# Design review of a nanobody against a bacterial esterase

The starting design was a 117-residue nanobody that sat against helices and loops of a bacterial esterase, using all three CDRs and part of its framework. All structures and binding effects described here were computed, and none was tested experimentally.

Target sequence: MKKIVLFGDSITAGRFIEAVSPILVDDIKKDITRMHLETVEIINAGSRSADTTEDGLKRLQREVLDEQPDIVTIFFGANDVAEYCLVEVEQYINNLNFMVEQIGHDKVILITPSYINSDKKVDRPQERLQEYQRRVKQLGRDLSVPVVDLYKAMCSYPGSNEFLQVDGLHFSKVGYELLSALIVQELKSKLKKIKIKEKT

Starting nanobody: QVQLQESGGGLVQPGGSLRLSCAASGSSITFVLMGWYRQAPGKQRELVAAIVNTGSPDYADSVKGRFTISRDNAKNTVYLQMNSLKPEDTAVYYCTAIGLRTVEGYWGQGTQVTVSS

Folding the sequences together gives this model.
């Protein structure tokens, strides 16, 4: 059974309403079944707290590498852009690059920062989110790592705030459904590649 | 070039029903999300319903129990069944979609729904 680690912050942890929940894992399992993909083990390495990539580096070994995963999603940025815990864009990208190198390029799916409602989260300027999003996409091209452009997906829908809870940051049900569908599309490609590699 | 084309709007009495359709034409593209927004005169655009390609339907509170969204992935078509229509449902209804691979957004021209005696 292939092992998938979801690595990220409180959004990845499935913070829904006022508690961490299994919502993202449940959505991914449902989508895997609906797409007739093989059964996988999913480990949620999200955090209850407002993790940046700096915080993620501290738990990379224990929560990701020690699991010996076949595929890892890396989803950080909502807190890296926040002024009270800012990780500047060059350091943010260097941190992501290090994570990819430690995990292995062929195992990683990068996810851009999400859309965030800057009117409700004034410490997360939209312009900074766009810069970090562009840089994650460039990192994926440079490393030949697939990227889920979650920011663009959320902003391409005319009601971007419908993907968010009232706090303007954590995801609504449809926000998690969108994230899950985009992740599972990339999982399909990765699982197919692993299967081909195992036969050669 | 992808185009979204709405159909099925019109004039209907309160309590009546309409079925909206939105078909995608042009290139062969898979959508991760299809949905419906509406805009009444002098009001902001609001979500009516959305459906992710593998998820459950989501609805605005104002239409829950009266409207049903569905999609036919083989035809790249989304439907909105609108029952128990009220005058406050009067609006232009816009189809929207997000491409699965490119995540580009698409928006239709809209179809008028008018609910009045």
């Amino acid at each position: 059974m292939k092992k998938i680690v979801l690595f990220g912050d409180s959004i990845t942890a499935g913070r829904f309403i006022e508690a961490v929940s299994p919502i993202l894992v449940d959505d991914i399992k449902k989508d895997i079944t609906r797409m007739h993909l093989e059964t996988v083990e999913i480990i949620n390495a999200g955090s209850r707290s407002a993790d940046t990539t700096e915080d993620g580096l501290k738990r990379l070994q224990r929560e990701v590498l020690d699991e010996q995963p076949d595929i890892v999603t890396i989803f950080f940025g909502a807190n890296d852009v926040a002024e009270y815990c800012l990780v500047e864009v060059e350091q943010y990208i260097n941190n992501l690059n290090f994570m990819v190198e430690q995990i292995g390029h062929d195992k990683v799916i990068l996810i851009t920062p999400s859309y965030i409602n800057s009117d409700k989260k004034v410490d997360r300027p939209q312009e900074r989110l766009q810069e970090y999003q562009r840089r994650v996409k460039q990192l994926g091209r440079d490393l030949s790592v697939p990227v889920v452009d979650l920011y663009k997906a959320m902003c391409s829908y005319p009601g971007s705030n419908e993907f968010l809870q009232v706090d303007g940051l954590h995801f609504s049900k449809v926000g998690y459904e969108l994230l899950s569908a985009l992740i599972v599309q990339e999982l399909k490609s990765k699982l197919k590649k692993i299967k081909i590699k195992e036969k050669t | 070039q992808v185009q979204l084309q709405e159909s099925g709007g019109g004039l209907v009495q309160p309590g009546g029903s309409l079925r909206l359709s939105c078909a995608a034409s042009g290139s062969s593209i898979t959508f991760v999300l299809m949905g419906w927004y509406r805009q009444a005169p002098g009001k902001q655009r609001e979500l009516v319903a959305a459906i992710v390609n593998t998820g459950s339907p989501d609805y605005a509170d104002s239409v829950k129990g009266r409207f049903t969204i569905s999609r036919d992935n083989a035809k790249n078509t989304v439907y909105l069944q609108m029952n128990s229509l009220k005058p406050e449902d009067t609006a232009v209804y816009y189809c929207t979609a997000i491409g699965l691979r490119t995540v580009e957004g698409y928006w239709g021209q809209g179809t008028q729904v008018t609910v009045s005696s």

Numbering runs sequentially along each chain and follows no antibody scheme. In CDR1, Val32 lay against target Leu178 and Leu182, and Leu33 against target Tyr157 and Phe163. The nanobody's Tyr37, Leu47, Thr96 and Ile98 gathered around the target's Tyr157 and Pro158. In CDR2, Thr54 hydrogen-bonded to target Asp31, while Asp58 sat near the like-charged target Glu177. In CDR3, Glu104 formed a salt bridge with target Lys152. Each mutant was made from the best nanobody so far, the current lead, and compared with it.

1. Valine 52 to methionine, threonine 96 to methionine, leucine 100 to glutamine and valine 103 to tryptophan were together expected to hurt binding greatly. The original residues had touched target Glu177, Tyr157, Gln185 and Ala153, respectively. The mutant could not be placed reliably, so crowding by the larger side chains was only a possible explanation.

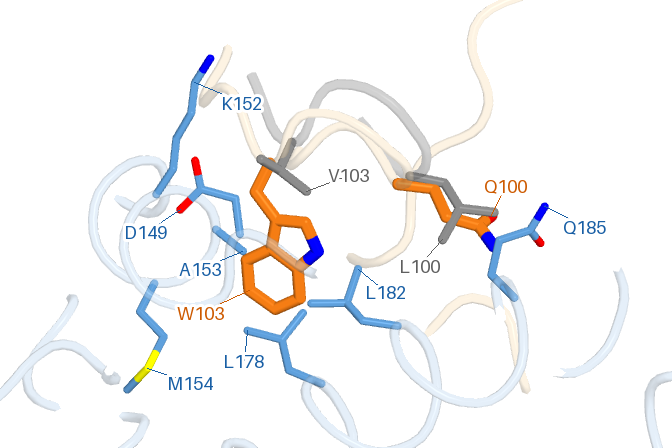
Valine 103 to tryptophan and leucine 100 to glutamine, with old side chains gray, new ones orange and target residues, including Lys152 and Gln185, blue. Each close-up shows one of several predicted models, with close polar atoms joined by dashes; the description keeps to bonds found in a majority of the models.

2. With threonine 96 to methionine and threonine 102 to tyrosine, the nanobody was predicted to bind far worse. Thr96 had nestled against target Tyr157 and Pro158, whereas Thr102 only grazed target Lys152. No dependable pose emerged; methionine may have been too long for the space beside that target loop.

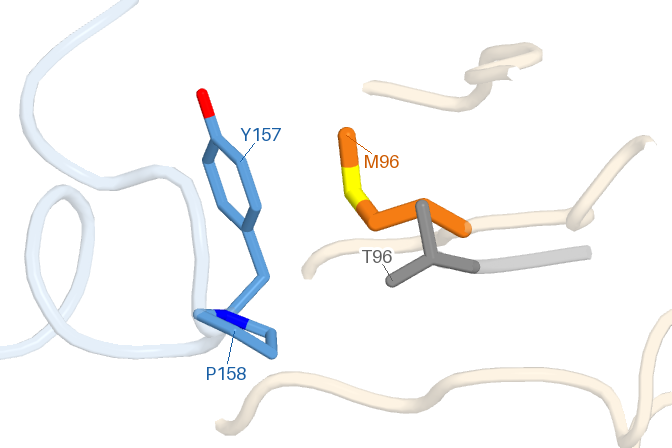
Threonine 96 to methionine beside target Tyr157 and Pro158.

3. Combining valine 32 to serine, valine 52 to isoleucine, asparagine 53 to lysine and threonine 96 to valine gave much worse predicted binding. The new contacts were uncertain, but a small polar serine would plausibly cover target Leu178 and Leu182 less well than Val32 had.

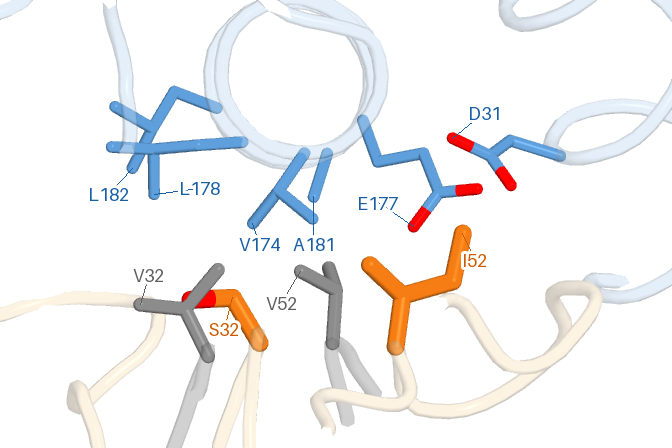
Valine 52 to isoleucine and valine 32 to serine, with target Glu177, Leu178 and Leu182.

4. A mutant carrying valine 32 to asparagine, threonine 54 to valine, isoleucine 98 to phenylalanine and glycine 105 to glutamine was predicted to bind much worse. Its placement was unresolved. Valine lacks the hydroxyl that Thr54 had offered target Asp31, and asparagine is a polar partner for the target's leucines, so either might have contributed.

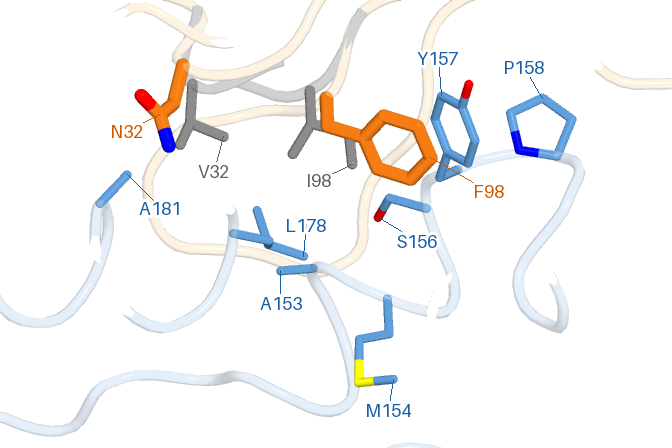
Valine 32 to asparagine and isoleucine 98 to phenylalanine near target Ala153, Tyr157 and Leu178.

5. Valine 52 to tyrosine, glycine 55 to glutamine, serine 56 to histidine and valine 103 to glutamate were expected to hurt severely as a set. Val103 had rested on target Lys152 and Ala153. A glutamate there might have been repelled by nearby target Asp149, though there was no trustworthy complex to check.

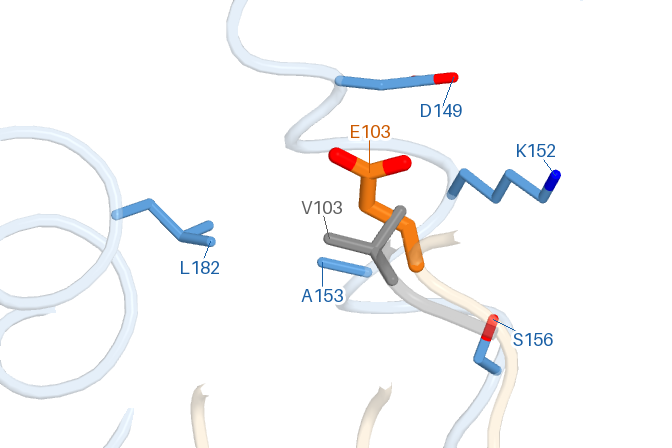
Valine 103 to glutamate among target Asp149, Lys152 and Ala153.

6. Pairing valine 52 to asparagine with leucine 100 to glutamine made predicted binding far worse. Both put polar amides in place of hydrophobic side chains, which had leaned on target Glu177 and Gln185. Lost packing was a plausible cause, but the binding arrangement remained unclear.

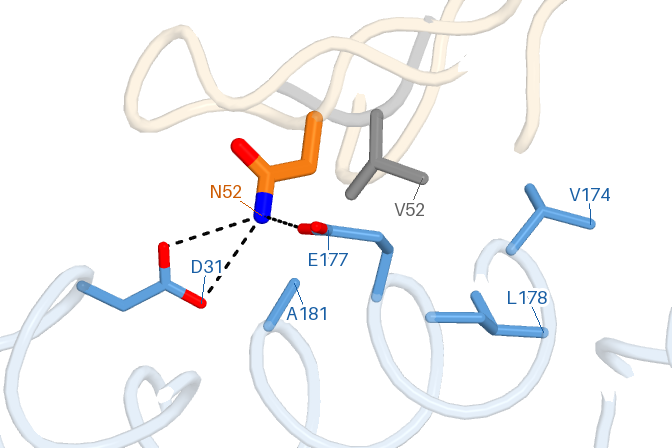
Valine 52 to asparagine near target Val174, Glu177 and Leu178.

7. Asparagine 53 to leucine plus glycine 105 to methionine was expected to hurt substantially. The original residues had only brushed target Ala181 and Ser156, and the mutant had no reliable placement. The contacts did not explain the loss, and the starting design remained the current lead.

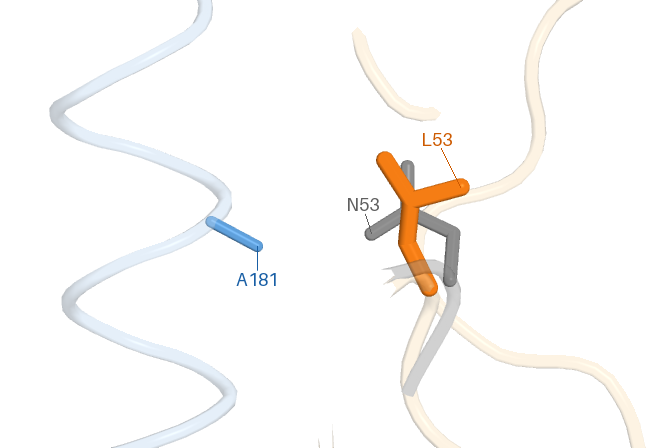
Asparagine 53 to leucine beside target Ala181.

8. With glycine 55 to phenylalanine and valine 103 to leucine, the nanobody was predicted to bind better, and it became the current lead. Phe55 lay against target Arg34. Leu103 kept valine's contacts, including a backbone hydrogen bond to target Ser156, and also reached target Asp149. Thr102 gained a backbone hydrogen bond to target Lys152, while Thr54 lost its bonds to target Asp31 and Arg34. The added packing may have outweighed those losses, though neither mutation was isolated.

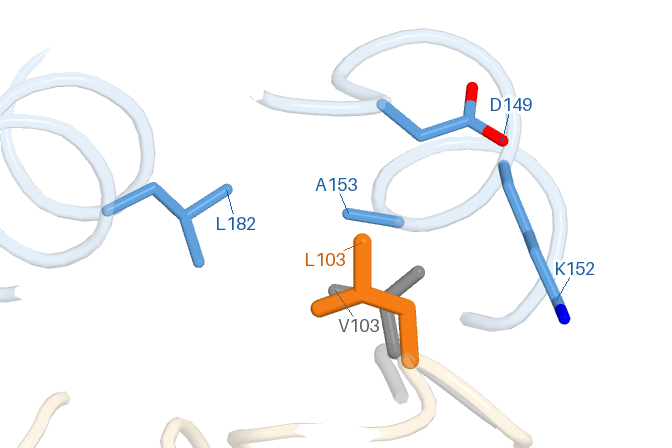
Valine 103 to leucine with target Asp149, Lys152, Ala153 and Leu182.

9. Valine 52 to isoleucine with phenylalanine 55 to tyrosine gave a mutant predicted to bind far worse. Ile52 added contacts with target Val174 and Leu178, and Tyr55 hydrogen-bonded to target Asp31 while staying against Arg34. Thr96 lost its packing against target Tyr157, but the contacts did not account for so large a decline.

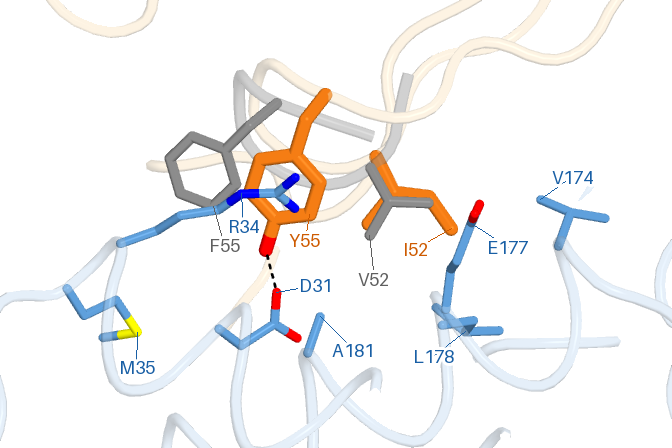
Valine 52 to isoleucine and phenylalanine 55 to tyrosine near target Asp31, Arg34 and Glu177.

10. Alanine 50 to lysine and leucine 100 to asparagine left predicted binding essentially unchanged and were not kept. Lys50 formed a salt bridge with target Glu162 and lay along target Tyr157 and Val174, while Asn100 gave up leucine's contact with target Gln185. Elsewhere Phe55 gained packing, and Asp58 no longer sat close to target Val174 or Glu177. Gains and losses may have cancelled.

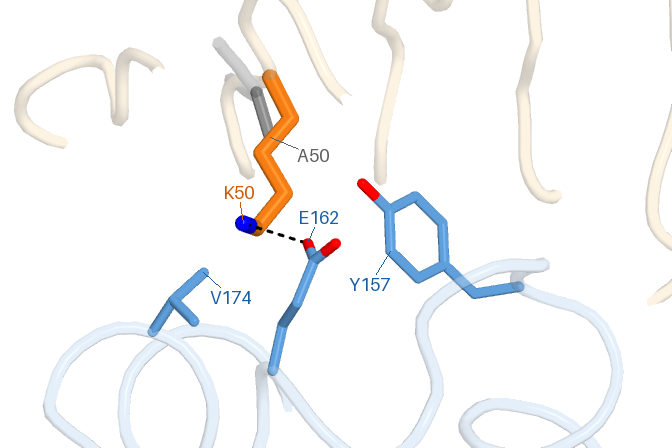
Alanine 50 to lysine with target Tyr157, Glu162 and Val174.

11. Together, leucine 33 to valine, isoleucine 98 to glutamate, leucine 100 to asparagine and glutamate 104 to glutamine were expected to hurt greatly. Leu33 and Ile98 had both covered target Tyr157, and Glu104 had paired with target Lys152. With no credible pose, losses of hydrophobic cover and charge pairing could only be suspected as causes.

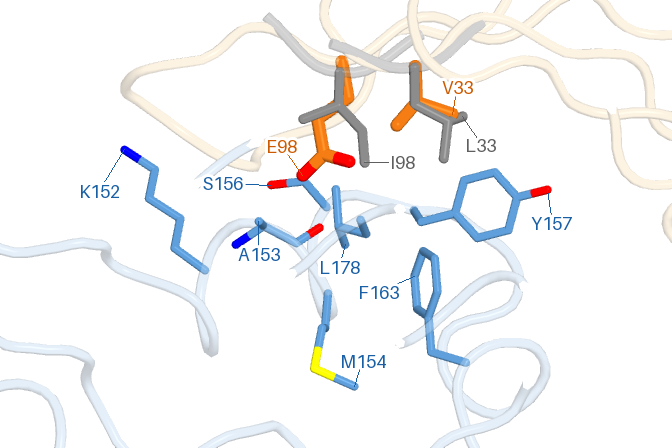
Isoleucine 98 to glutamate and leucine 33 to valine around target Tyr157 and Phe163.

12. Serine 56 to asparagine with proline 57 to alanine was expected to help, and both mutations were carried forward. Where serine had only skimmed the esterase, Asn56 hydrogen-bonded to target Asp31 and rested against target Glu177. Ala57 scarcely reached target Lys173. The amide's longer reach or a freer backbone could explain the gain, which came even though Thr96 lost its packing against target Tyr157.

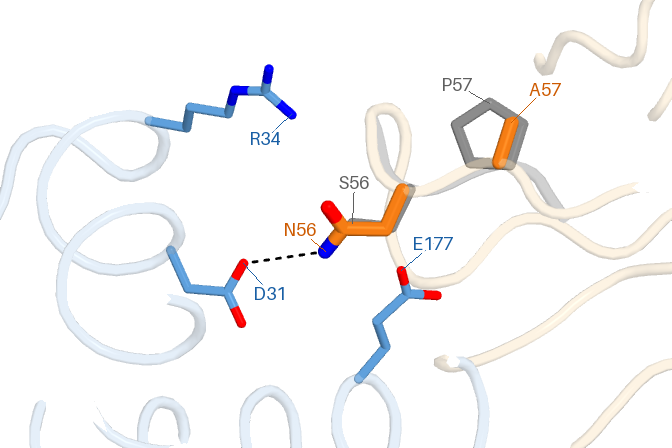
Serine 56 to asparagine and proline 57 to alanine near target Asp31, Arg34 and Glu177.

13. Valine 52 to arginine, asparagine 56 to lysine, arginine 101 to serine and leucine 103 to methionine produced a mutant predicted to bind much worse. It replaced both the amide bonded to target Asp31 and the leucine against target Ala153. Its position on the target was uncertain, but long cationic side chains in CDR2 may have been crowded or repelled by target Arg34.

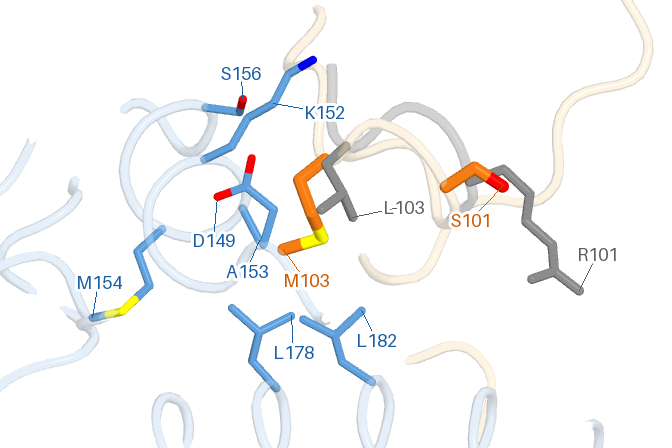
Leucine 103 to methionine and arginine 101 to serine, with target Asp149, Lys152 and Ala153.

14. The combination of isoleucine 29 to proline, valine 52 to threonine, asparagine 56 to glycine and aspartate 58 to serine was predicted to bind better and became the current lead. Ser58 hydrogen-bonded to target Glu177, where aspartate had presented a like charge. Thr52 added contact with target Ala181, and Tyr37 gained a hydrogen bond to the backbone of target Pro158. Position 29 still had no lasting contact. Relief of repulsion may have helped offset losing Asp58's salt bridge to target Lys173, Asn56's bond to target Asp31 and Phe55's contacts with target Asp31 and Arg34.

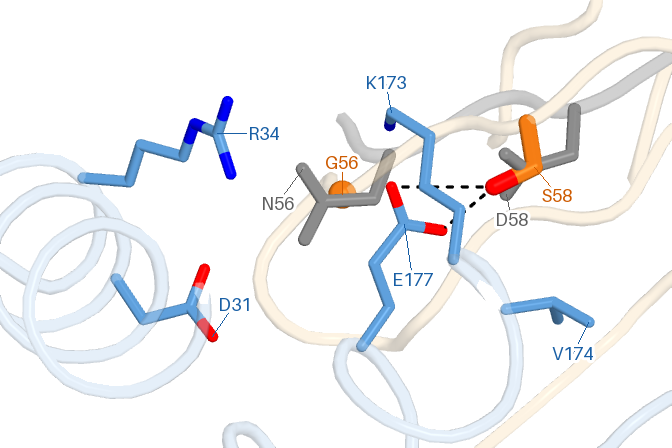
Aspartate 58 to serine and asparagine 56 to glycine near target Asp31, Lys173 and Glu177.

15. Glutamate 104 to valine with glycine 105 to lysine was expected to hurt sharply. Val104 lost the salt bridge to target Lys152 and found no stable partner, although Lys105 settled against target Ser156 and Pro158. Removing an acid and adding a base near the target's lysine probably cost more than the new packing returned.

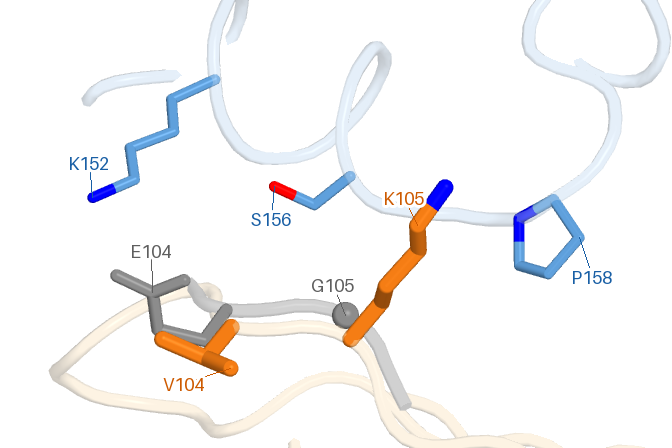
Glycine 105 to lysine and glutamate 104 to valine, with target Lys152, Ser156 and Pro158.

Mutant 14 was the best design overall and was predicted to bind far better than the start. It differed by Pro29, Thr52, Phe55, Gly56, Ala57, Ser58 and Leu103.

Final nanobody: QVQLQESGGGLVQPGGSLRLSCAASGSSPTFVLMGWYRQAPGKQRELVAAITNTFGASYADSVKGRFTISRDNAKNTVYLQMNSLKPEDTAVYYCTAIGLRTLEGYWGQGTQVTVSS

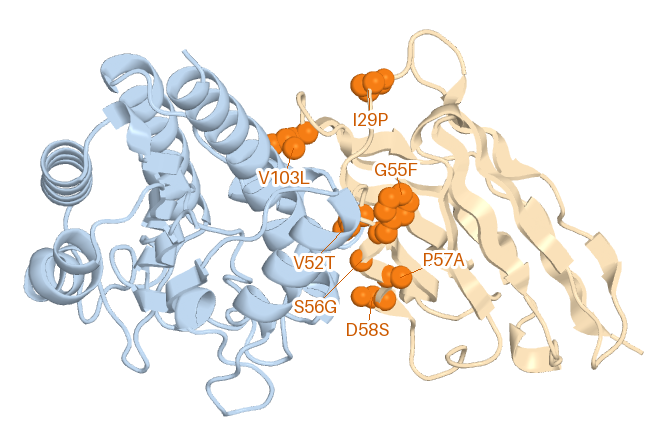
The final complex, with the target pale blue, the nanobody pale orange and side chains that differ from the start as orange spheres.

The predictions favored hydrophobic side chains at nanobody positions 32, 33 and 98 over the target patch of Tyr157, Phe163, Leu178 and Leu182. The nanobody's Tyr37, Leu47 and compact Thr96 completed the hold on the target's Tyr157 loop. In CDR3, the favored arrangement had leucine at 103 against target Ala153 and an acid at 104 facing target Lys152. In CDR2, it had small, neutral hydroxyl side chains at 52 and 58 facing target Glu177, with Thr54 bonded to target Asp31.

The predictions argued against anything larger than valine at nanobody position 52, polar residues at 32, methionine at 96 and loss of the acid at 104. Every mutant combined mutations, so these preferences remained inferences, and added contacts alone did not guarantee better predicted binding.